# Side-chain replacements in a minibinder for a Yersinia diguanylate cyclase

This site on a Yersinia diguanylate cyclase posed a mixed chemical problem. Its strands presented backbone groups that needed hydrogen-bond partners, among nonpolar side chains and bordering charges, and an 87-residue minibinder had to accommodate all three. All structures and outcomes here, whether gains, losses or ties, are computational predictions rather than measurements.

Target sequence, possibly a single domain: MSLHSGEEFIILLAPSTLADATAVAERMRHSIEELDIPHGMSPHGRVTISVGVASVSEPGEYLSAKDLSDAADKALYRAKTAGKNQVKAVELS

Starting binder: PPPPPPALLKAGAPLPAVKDGEALRELEKLLKRYRPIAVVVVSIDAKGMSEEDFYRIFNVIVSILEKFLRDPLFVIFRRRDPPPPRQ

Predicted starting complex, target first:
């Protein structure tokens, strides 16, 4: 099974805490599940999303855009491997 | 410092894919001006989806960003997908 052929979005939120971004992500996940869009081969037959969230409130001197983006990607991978259709989040310090 | 970037997309318009470098450059600008800051990466758990269904999902995402986030700025990019594994 291939998990990497789907469409992805990257969303930059400023300002946004981890809590606010996670709440937004969960709202997205729920609302898209509620669209009940058919997806042929699945036993449940509908489209879902998986979401990774990363946030920084207090910067380290060496924290880069790539560090934050990579953290969000890693969180997304955790969401996919944990069963998809879920949000995973991490705060960098 | 320059103003925050505008939202990049409107509902119903084609959404061109971008390379990660464009998103990273924008994030670097935001990191210089804003705290706290968050990155949200959304992956659609489907493949072979119609363009119509894709834009239904995109429009929901944008609607939630606009409605739920009071006065924050957001920038949304469609990421360039890796090729399917069978190619």
């Amino acid at each position: 099974m291939s998990l990497h052929s789907g469409e992805e979005f990257i969303i930059l939120l400023a300002p946004s805490t981890l809590a606010d971004a996670t709440a937004v992500a969960e709202r997205m996940r729920h609302s898209i599940e509620e669209l009940d869009i058919p997806h042929g081969m699945s036993p449940h037959g509908r489209v879902t999303i998986s979401v990774g969230v990363a946030s920084v409130s207090e910067p380290g001197e060496y924290l880069s855009a790539k560090d934050l983006s990579d953290a969000a990607d890693k969180a997304l991978y955790r969401a996919k491997t944990a069963g998809k259709n879920q949000v995973k989040a991490v705060e960098l310090s | 410092p320059p103003p925050p970037p505008p939202a990049l997309l409107k509902a119903g318009a084609p959404l061109p894919a971008v390379k990660d470098g464009e998103a990273l450059r924008e994030l670097e600008k935001l990191l210089k001006r804003y705290r706290p800051i968050a990155v949200v990466v959304v992956s659609i758990d489907a493949k072979g989806m119609s363009e119509e269904d894709f834009y239904r999902i995109f429009n929901v995402i944008v609607s939630i960003l606009e409605k739920f986030l009071r006065d924050p700025l957001f920038v949304i990019f469609r990421r360039r997908d890796p090729p399917p594994p069978r190619q």

Each round altered the parent, the best design up to that point. Replacements were always in the binder, and target residues are identified as such.

## Round 1: Y34→D/I37→H/V40→W/P83→N

This variant ranked far worse than the parent. V40, in the binder's first strand, had fitted against target I11, L13 and V53. Tryptophan reached further, to target A21, V24, A25 and M28, possibly crowding that space. D34 lost the contact with target A14, and H37 lost a backbone hydrogen bond to target S16, so no single cause could be assigned.

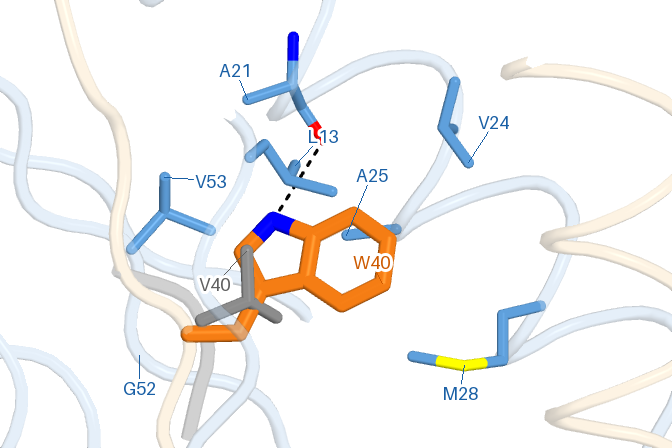
V40→W near target L13, A21, M28 and V53, with the old side chain gray, the new one orange and target residues blue. The close-ups each come from a single predicted structure, whose polar contacts are dashed; the text follows the consensus of the predictions, so the two can differ.

## Round 2: A23→L/V41→A/I44→T/D81→Y

Predicted affinity held roughly steady. In the first strand, A41 still reached target A72 and L76, while T44 kept its backbone bond to target E7 but no longer touched target F9. Y81, in a loop, gained a backbone bond to target G6, which may have compensated. The parent was retained.

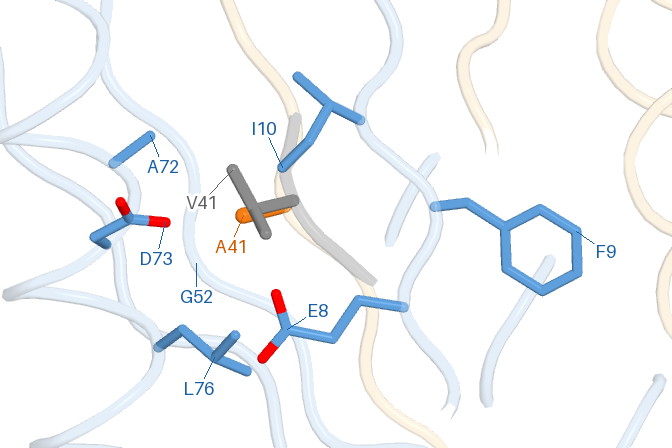
V41→A beside target G52, A72 and L76.

## Round 3: V42→I

The replacement left the ranking essentially unchanged. Isoleucine, like valine, is branched and suits a strand. It preserved the backbone bond to target F9 and the nonpolar contacts with target F9, I49 and V51, and its extra carbon found no new partner.

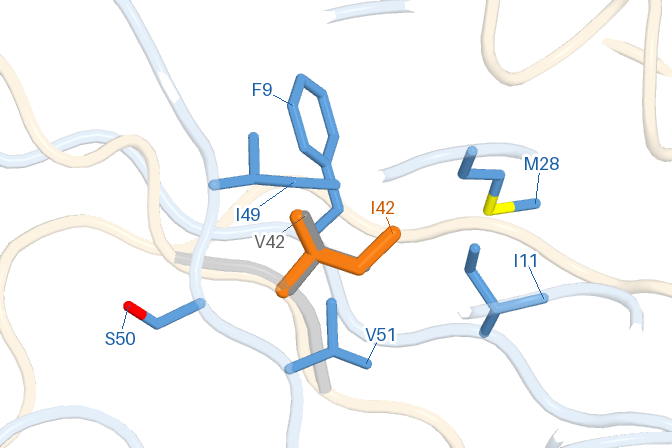
V42→I among target F9, I49 and V51.

## Round 4: L24→Q/P36→G/L65→F/D81→S

This set ranked level with the parent. F65, in the third helix, extended leucine's contacts with target I11 and M28 to target L13 and V24, and S81 hydrogen-bonded to target E8. Against these gains, G36 lost proline's contacts with target S16, T17 and S57, and Q24 only grazed target A65 and K66.

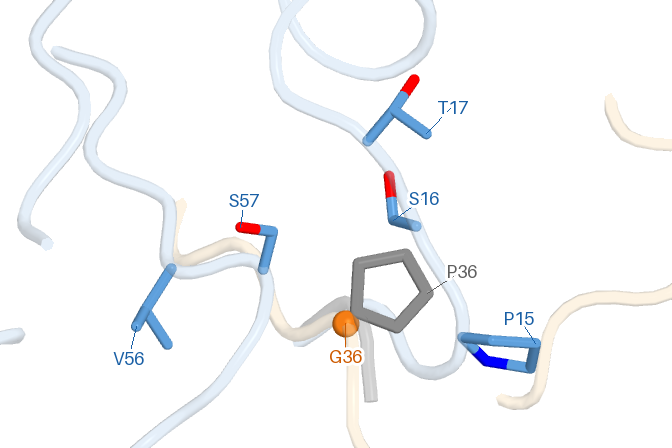
P36→G near target S16, T17 and S57.

## Round 5: L15→K/K47→R/F54→M/L69→K

No clear change in binding was predicted. The loop lysines at 15 and 69 gave up leucine contacts with target F9 and V24, respectively, suggesting that these were peripheral. R47 bonded to target H39 through its backbone, and M54 covered target E7 and F9 as phenylalanine had.

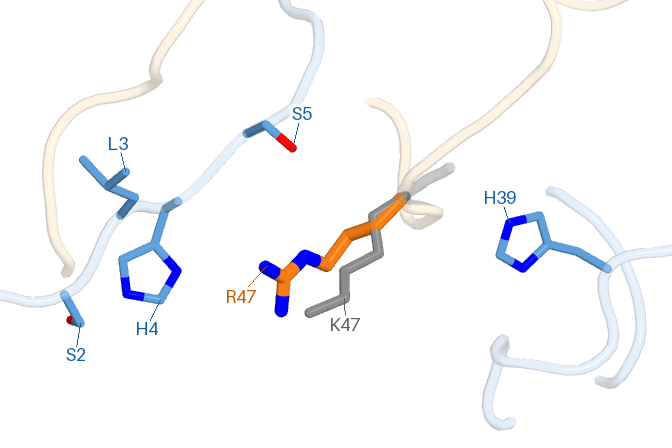
R47 from K47→R, near target H4 and H39.

## Round 6: R35→K/V41→L/F58→L/V75→T

The variant was a comparable predicted binder and was not kept. L41 held its backbone bond to target G52 but traded target L76 for target I10 and D73. L58 still met target F9. T75, in the second strand, lost side-chain contact with target L12 while remaining backbone-paired to it.

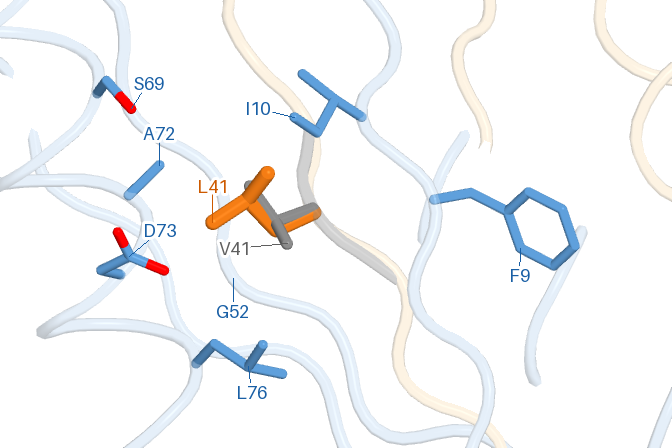
V41→L near target I10, A72, D73 and L76.

## Round 7: P72→A

Predicted affinity rose, and this design became the parent. Proline, in the loop before the second strand, had only brushed target A14 and P15, whereas alanine rested against target P15. Removing the ring's constraint on the backbone may have let the loop settle closer.

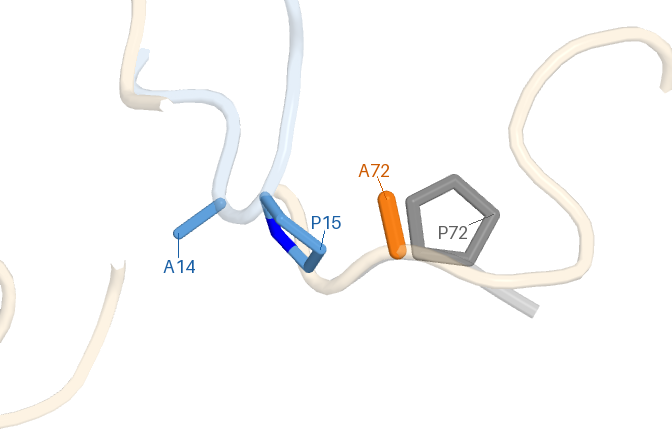
P72→A beside target A14 and P15.

## Round 8: D53→L/L65→E/D71→V/A72→I

This combination was a much poorer predicted binder. E65 lost leucine's contact with target I11 and placed a carboxylate beside nonpolar target V24 and M28, where shedding water would probably be costly. I72 also gave up the contact with target P15. New contacts from V71 to target L13 and from the I72 backbone to target A14 did not rescue the design.

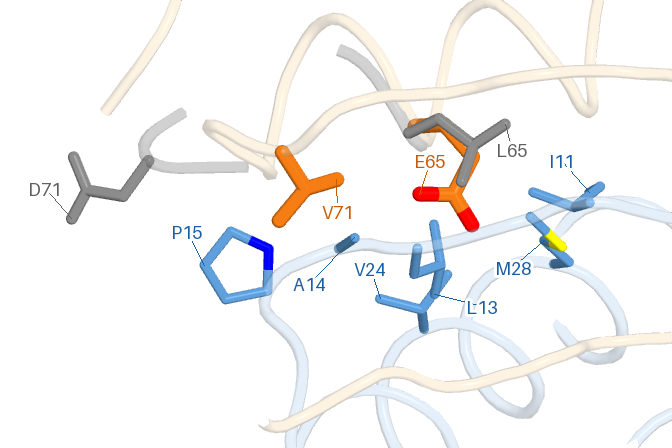
L65→E/D71→V near target I11, L13, V24 and M28.

## Round 9: D45→S

The change was predicted to be neutral. Just past the first strand, aspartate had made hydrogen bonds to target T48, S50 and N85. Serine remained bonded to target T48 and added a backbone bond to target H39. The wider network was apparently dispensable, but the parent stayed.

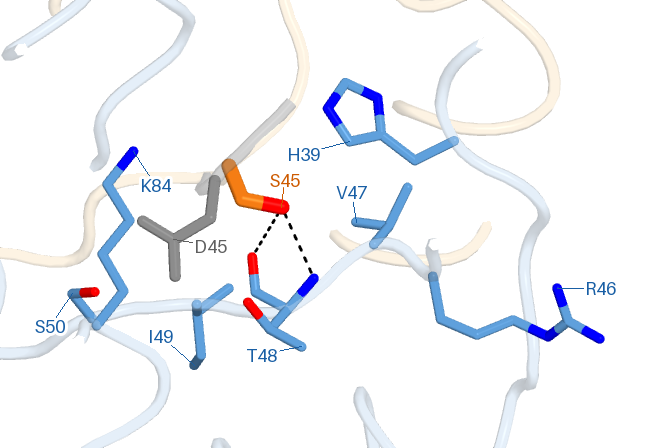
D45→S near target H39, T48, S50 and K84.

## Round 10: L15→M/L30→D/L65→N/F74→W

Predicted affinity fell sharply. N65 touched target I11 but no longer target M28, and D30, in the second helix, kept target L12 but lost target A14. Both put polar groups against nonpolar surface, a plausible cause, although neither was tested alone. W74 gained a backbone bond and side-chain contact with target L12.

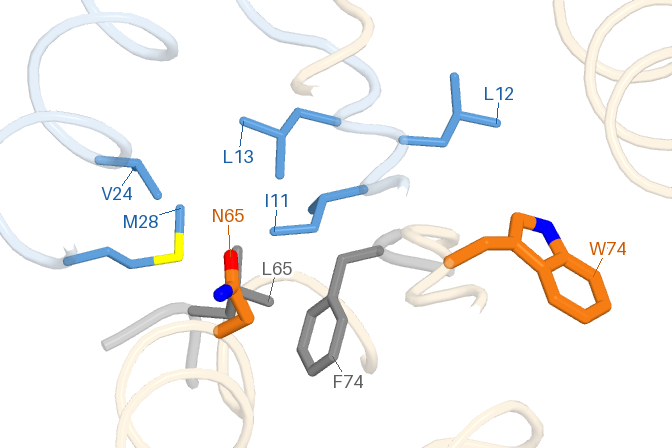
L65→N/F74→W near target I11, L12 and M28.

## Round 11: V42→R/I44→F/L73→H/P84→Q

The design ranked far lower. R42 retained valine's neighbors, target F9, I49 and V51, but they offered no counter-charge, so burial of the arginine probably contributed. F44 added bulk against target I49 in the same region, and binder V40 lost side-chain contact with target I11. H73 kept its backbone bond to target A14.

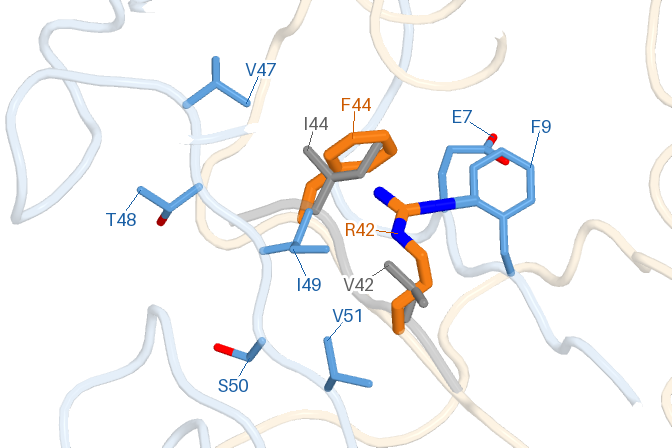
V42→R/I44→F near target E7, F9, I49 and V51.

## Round 12: A23→V/R56→Y/A72→S/R78→F

These replacements tied with the parent. At the end of the second strand, F78 exchanged arginine's salt bridge to target E7 for simple contact and still touched target F9. Y56 added target L35 to its neighbors, and S72 stayed against target P15, bonding to its backbone. The salt bridge was not essential in this combination.

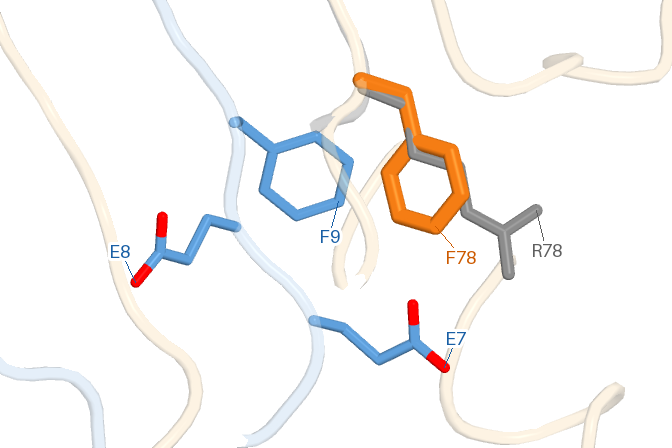
R78→F beside target E7, E8 and F9.

## Round 13: R35→P/A38→T/S43→K/P82→K

The set was predicted to weaken binding. T38 added hydrogen bonds to target S16 and S55, and K82 formed a salt bridge with target D73. However, K43 lost serine's hydrogen bond to target K80, substituting a like charge, and binder D81 came close to target E8. Repulsion may have outweighed the new polar contacts.

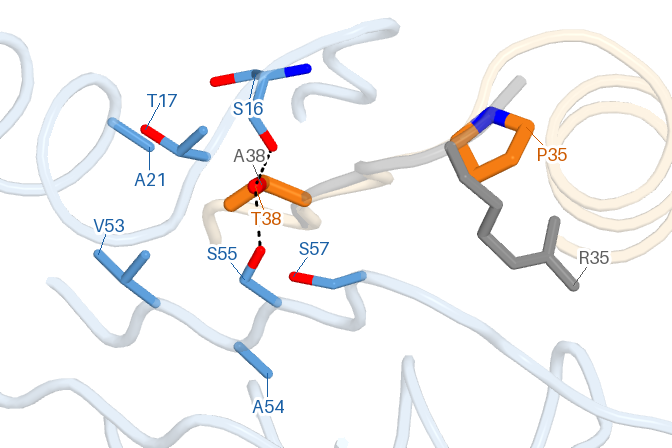
A38→T/R35→P near target S16, A21, S55 and S57.

## Round 14: P36→N

This replacement ranked about the same and was not adopted. At the start of the first strand, asparagine kept the backbone bond to target S16 but lost contact with target T17. Binder R35 gained a backbone bond to target E58 while binder I37 lost one to target S55, an apparently even exchange.

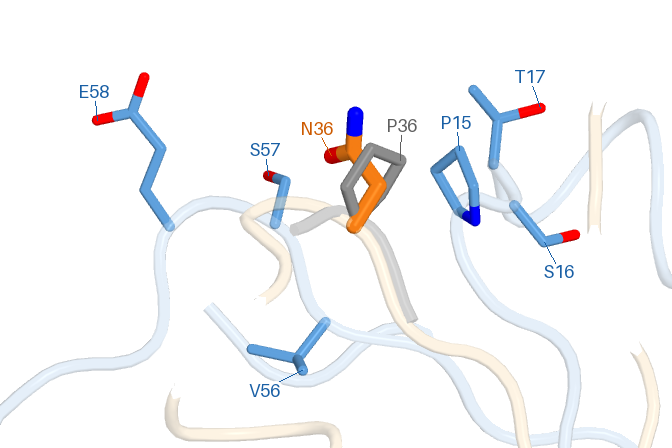
P36→N near target S16, T17, S57 and E58.

## Round 15: L24→I/P36→N/L73→K/R80→K

The combination ranked better and replaced the parent. I24 met target A65 and K66 as leucine had, K73 kept the backbone bond to target A14, and K80 had no stable partner. With N36, the bond from binder R35 to target E58 reappeared, but P36→N alone had been neutral. The contacts did not explain the gain.

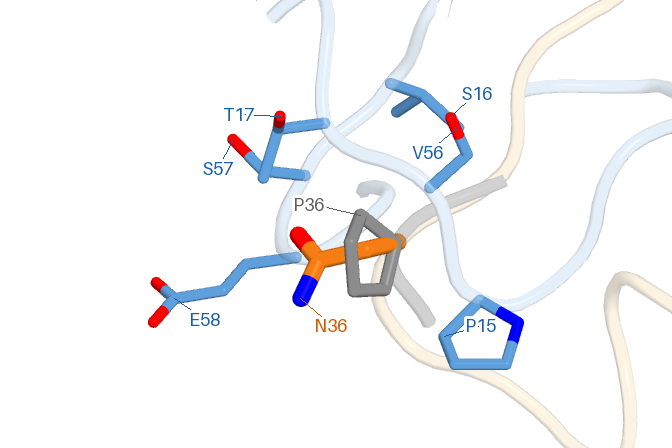
P36→N beside target S16, S57 and E58.

## Round 16: E26→R/D45→E/I64→F/F74→L

This variant ranked far below the new parent. E45 formed a salt bridge with target K84 but lost aspartate's hydrogen bonds to target S50 and N85. Serine had shed those without penalty, so their loss alone was an unlikely explanation. F64 reached additionally to target S31, while binder A38 and V40 lost side-chain contact with target L13, hinting that larger residues had disturbed the fit.

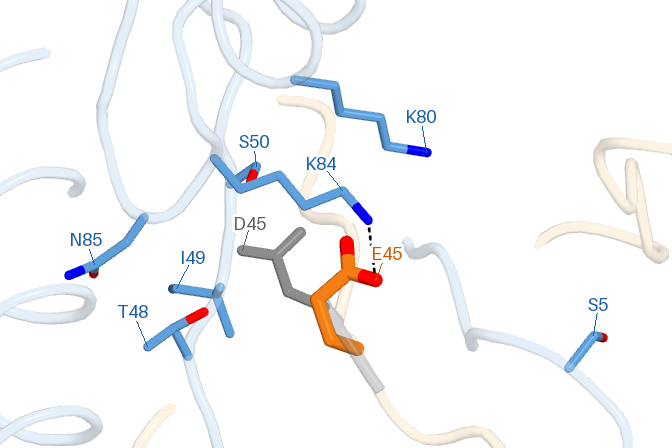
D45→E near target T48, S50, K84 and N85.

## Round 17: F68→E

Predicted affinity barely moved. Phenylalanine, at the end of the third helix, had lain against target R27. Glutamate kept that contact and added a salt bridge, whose benefit may have been offset by the cost of displacing water.

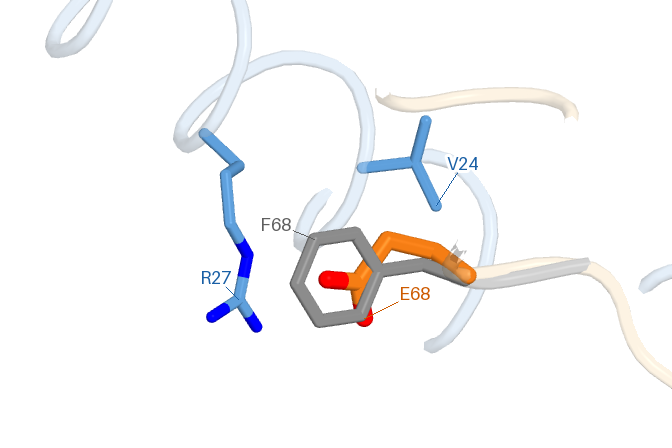
F68→E near target V24 and R27.

## Round 18: I64→L

The variant ranked alongside the parent. Both isomers met target R27 and M28 from the third helix, suggesting that branching mattered little here.

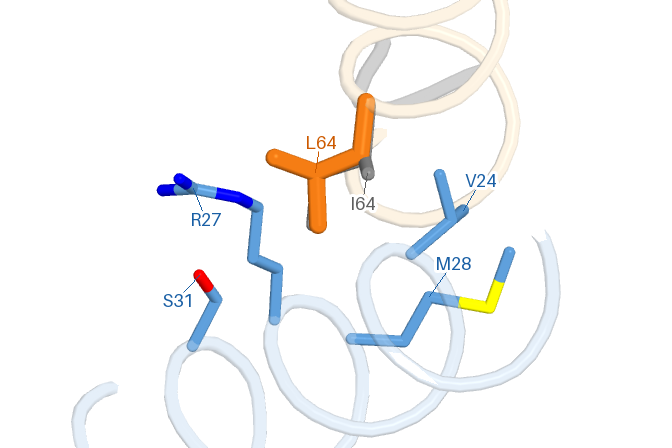
I64→L near target R27 and M28.

## Round 19: L30→R/K47→V/F54→L/V75→W

This set was a similar predicted binder and was not retained. R30 lost contact with target L12 and A14, but W75 covered those same residues from the second strand, possibly substituting for the leucine. L54 still met target E7 and F9.

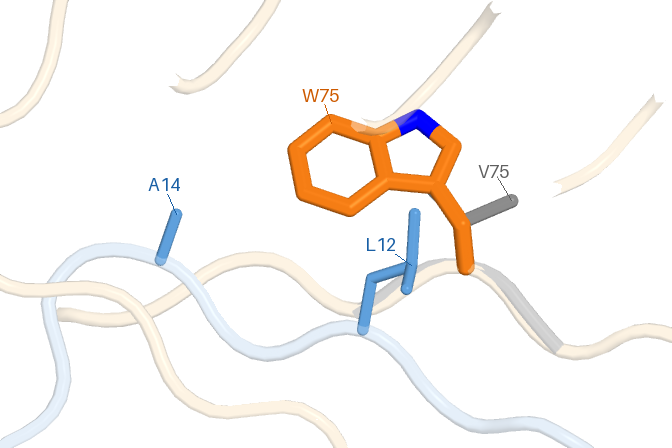
V75→W beside target L12 and A14.

## The resulting design

The best design came from round 15 and carried L24→I/P36→N/P72→A/L73→K/R80→K. It ranked higher than the start, with a confidently predicted interface.

Final binder: PPPPPPALLKAGAPLPAVKDGEAIRELEKLLKRYRNIAVVVVSIDAKGMSEEDFYRIFNVIVSILEKFLRDAKFVIFRRKDPPPPRQ

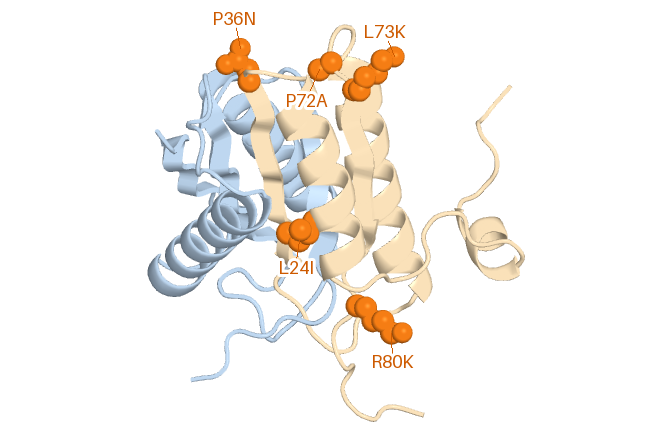
The final complex, with the target pale blue, the binder pale orange and side chains that differ from the start as orange spheres.

## What the predictions favor

The modelled interface rested on backbone pairing by binder residues 36–45 and 73–79, flanked by helices that covered nonpolar target surface. The predictions favor compact nonpolar side chains at binder 40 and 42, with valine or isoleucine serving at 42, and leucine or phenylalanine at 65 against target I11 and M28. They also favor keeping nonpolar cover over target F9, L12 and A14. Binder 45 accepted the short polar residues aspartate and serine. Alanine at binder 72, beside target P15, was the only gain isolated to one replacement.

The predictions argue against tryptophan at binder 40, arginine at 42, lysine at 43, glutamate at 45 and polar residues at 65, although each was tested only alongside other replacements. No added salt bridge came with a better ranking.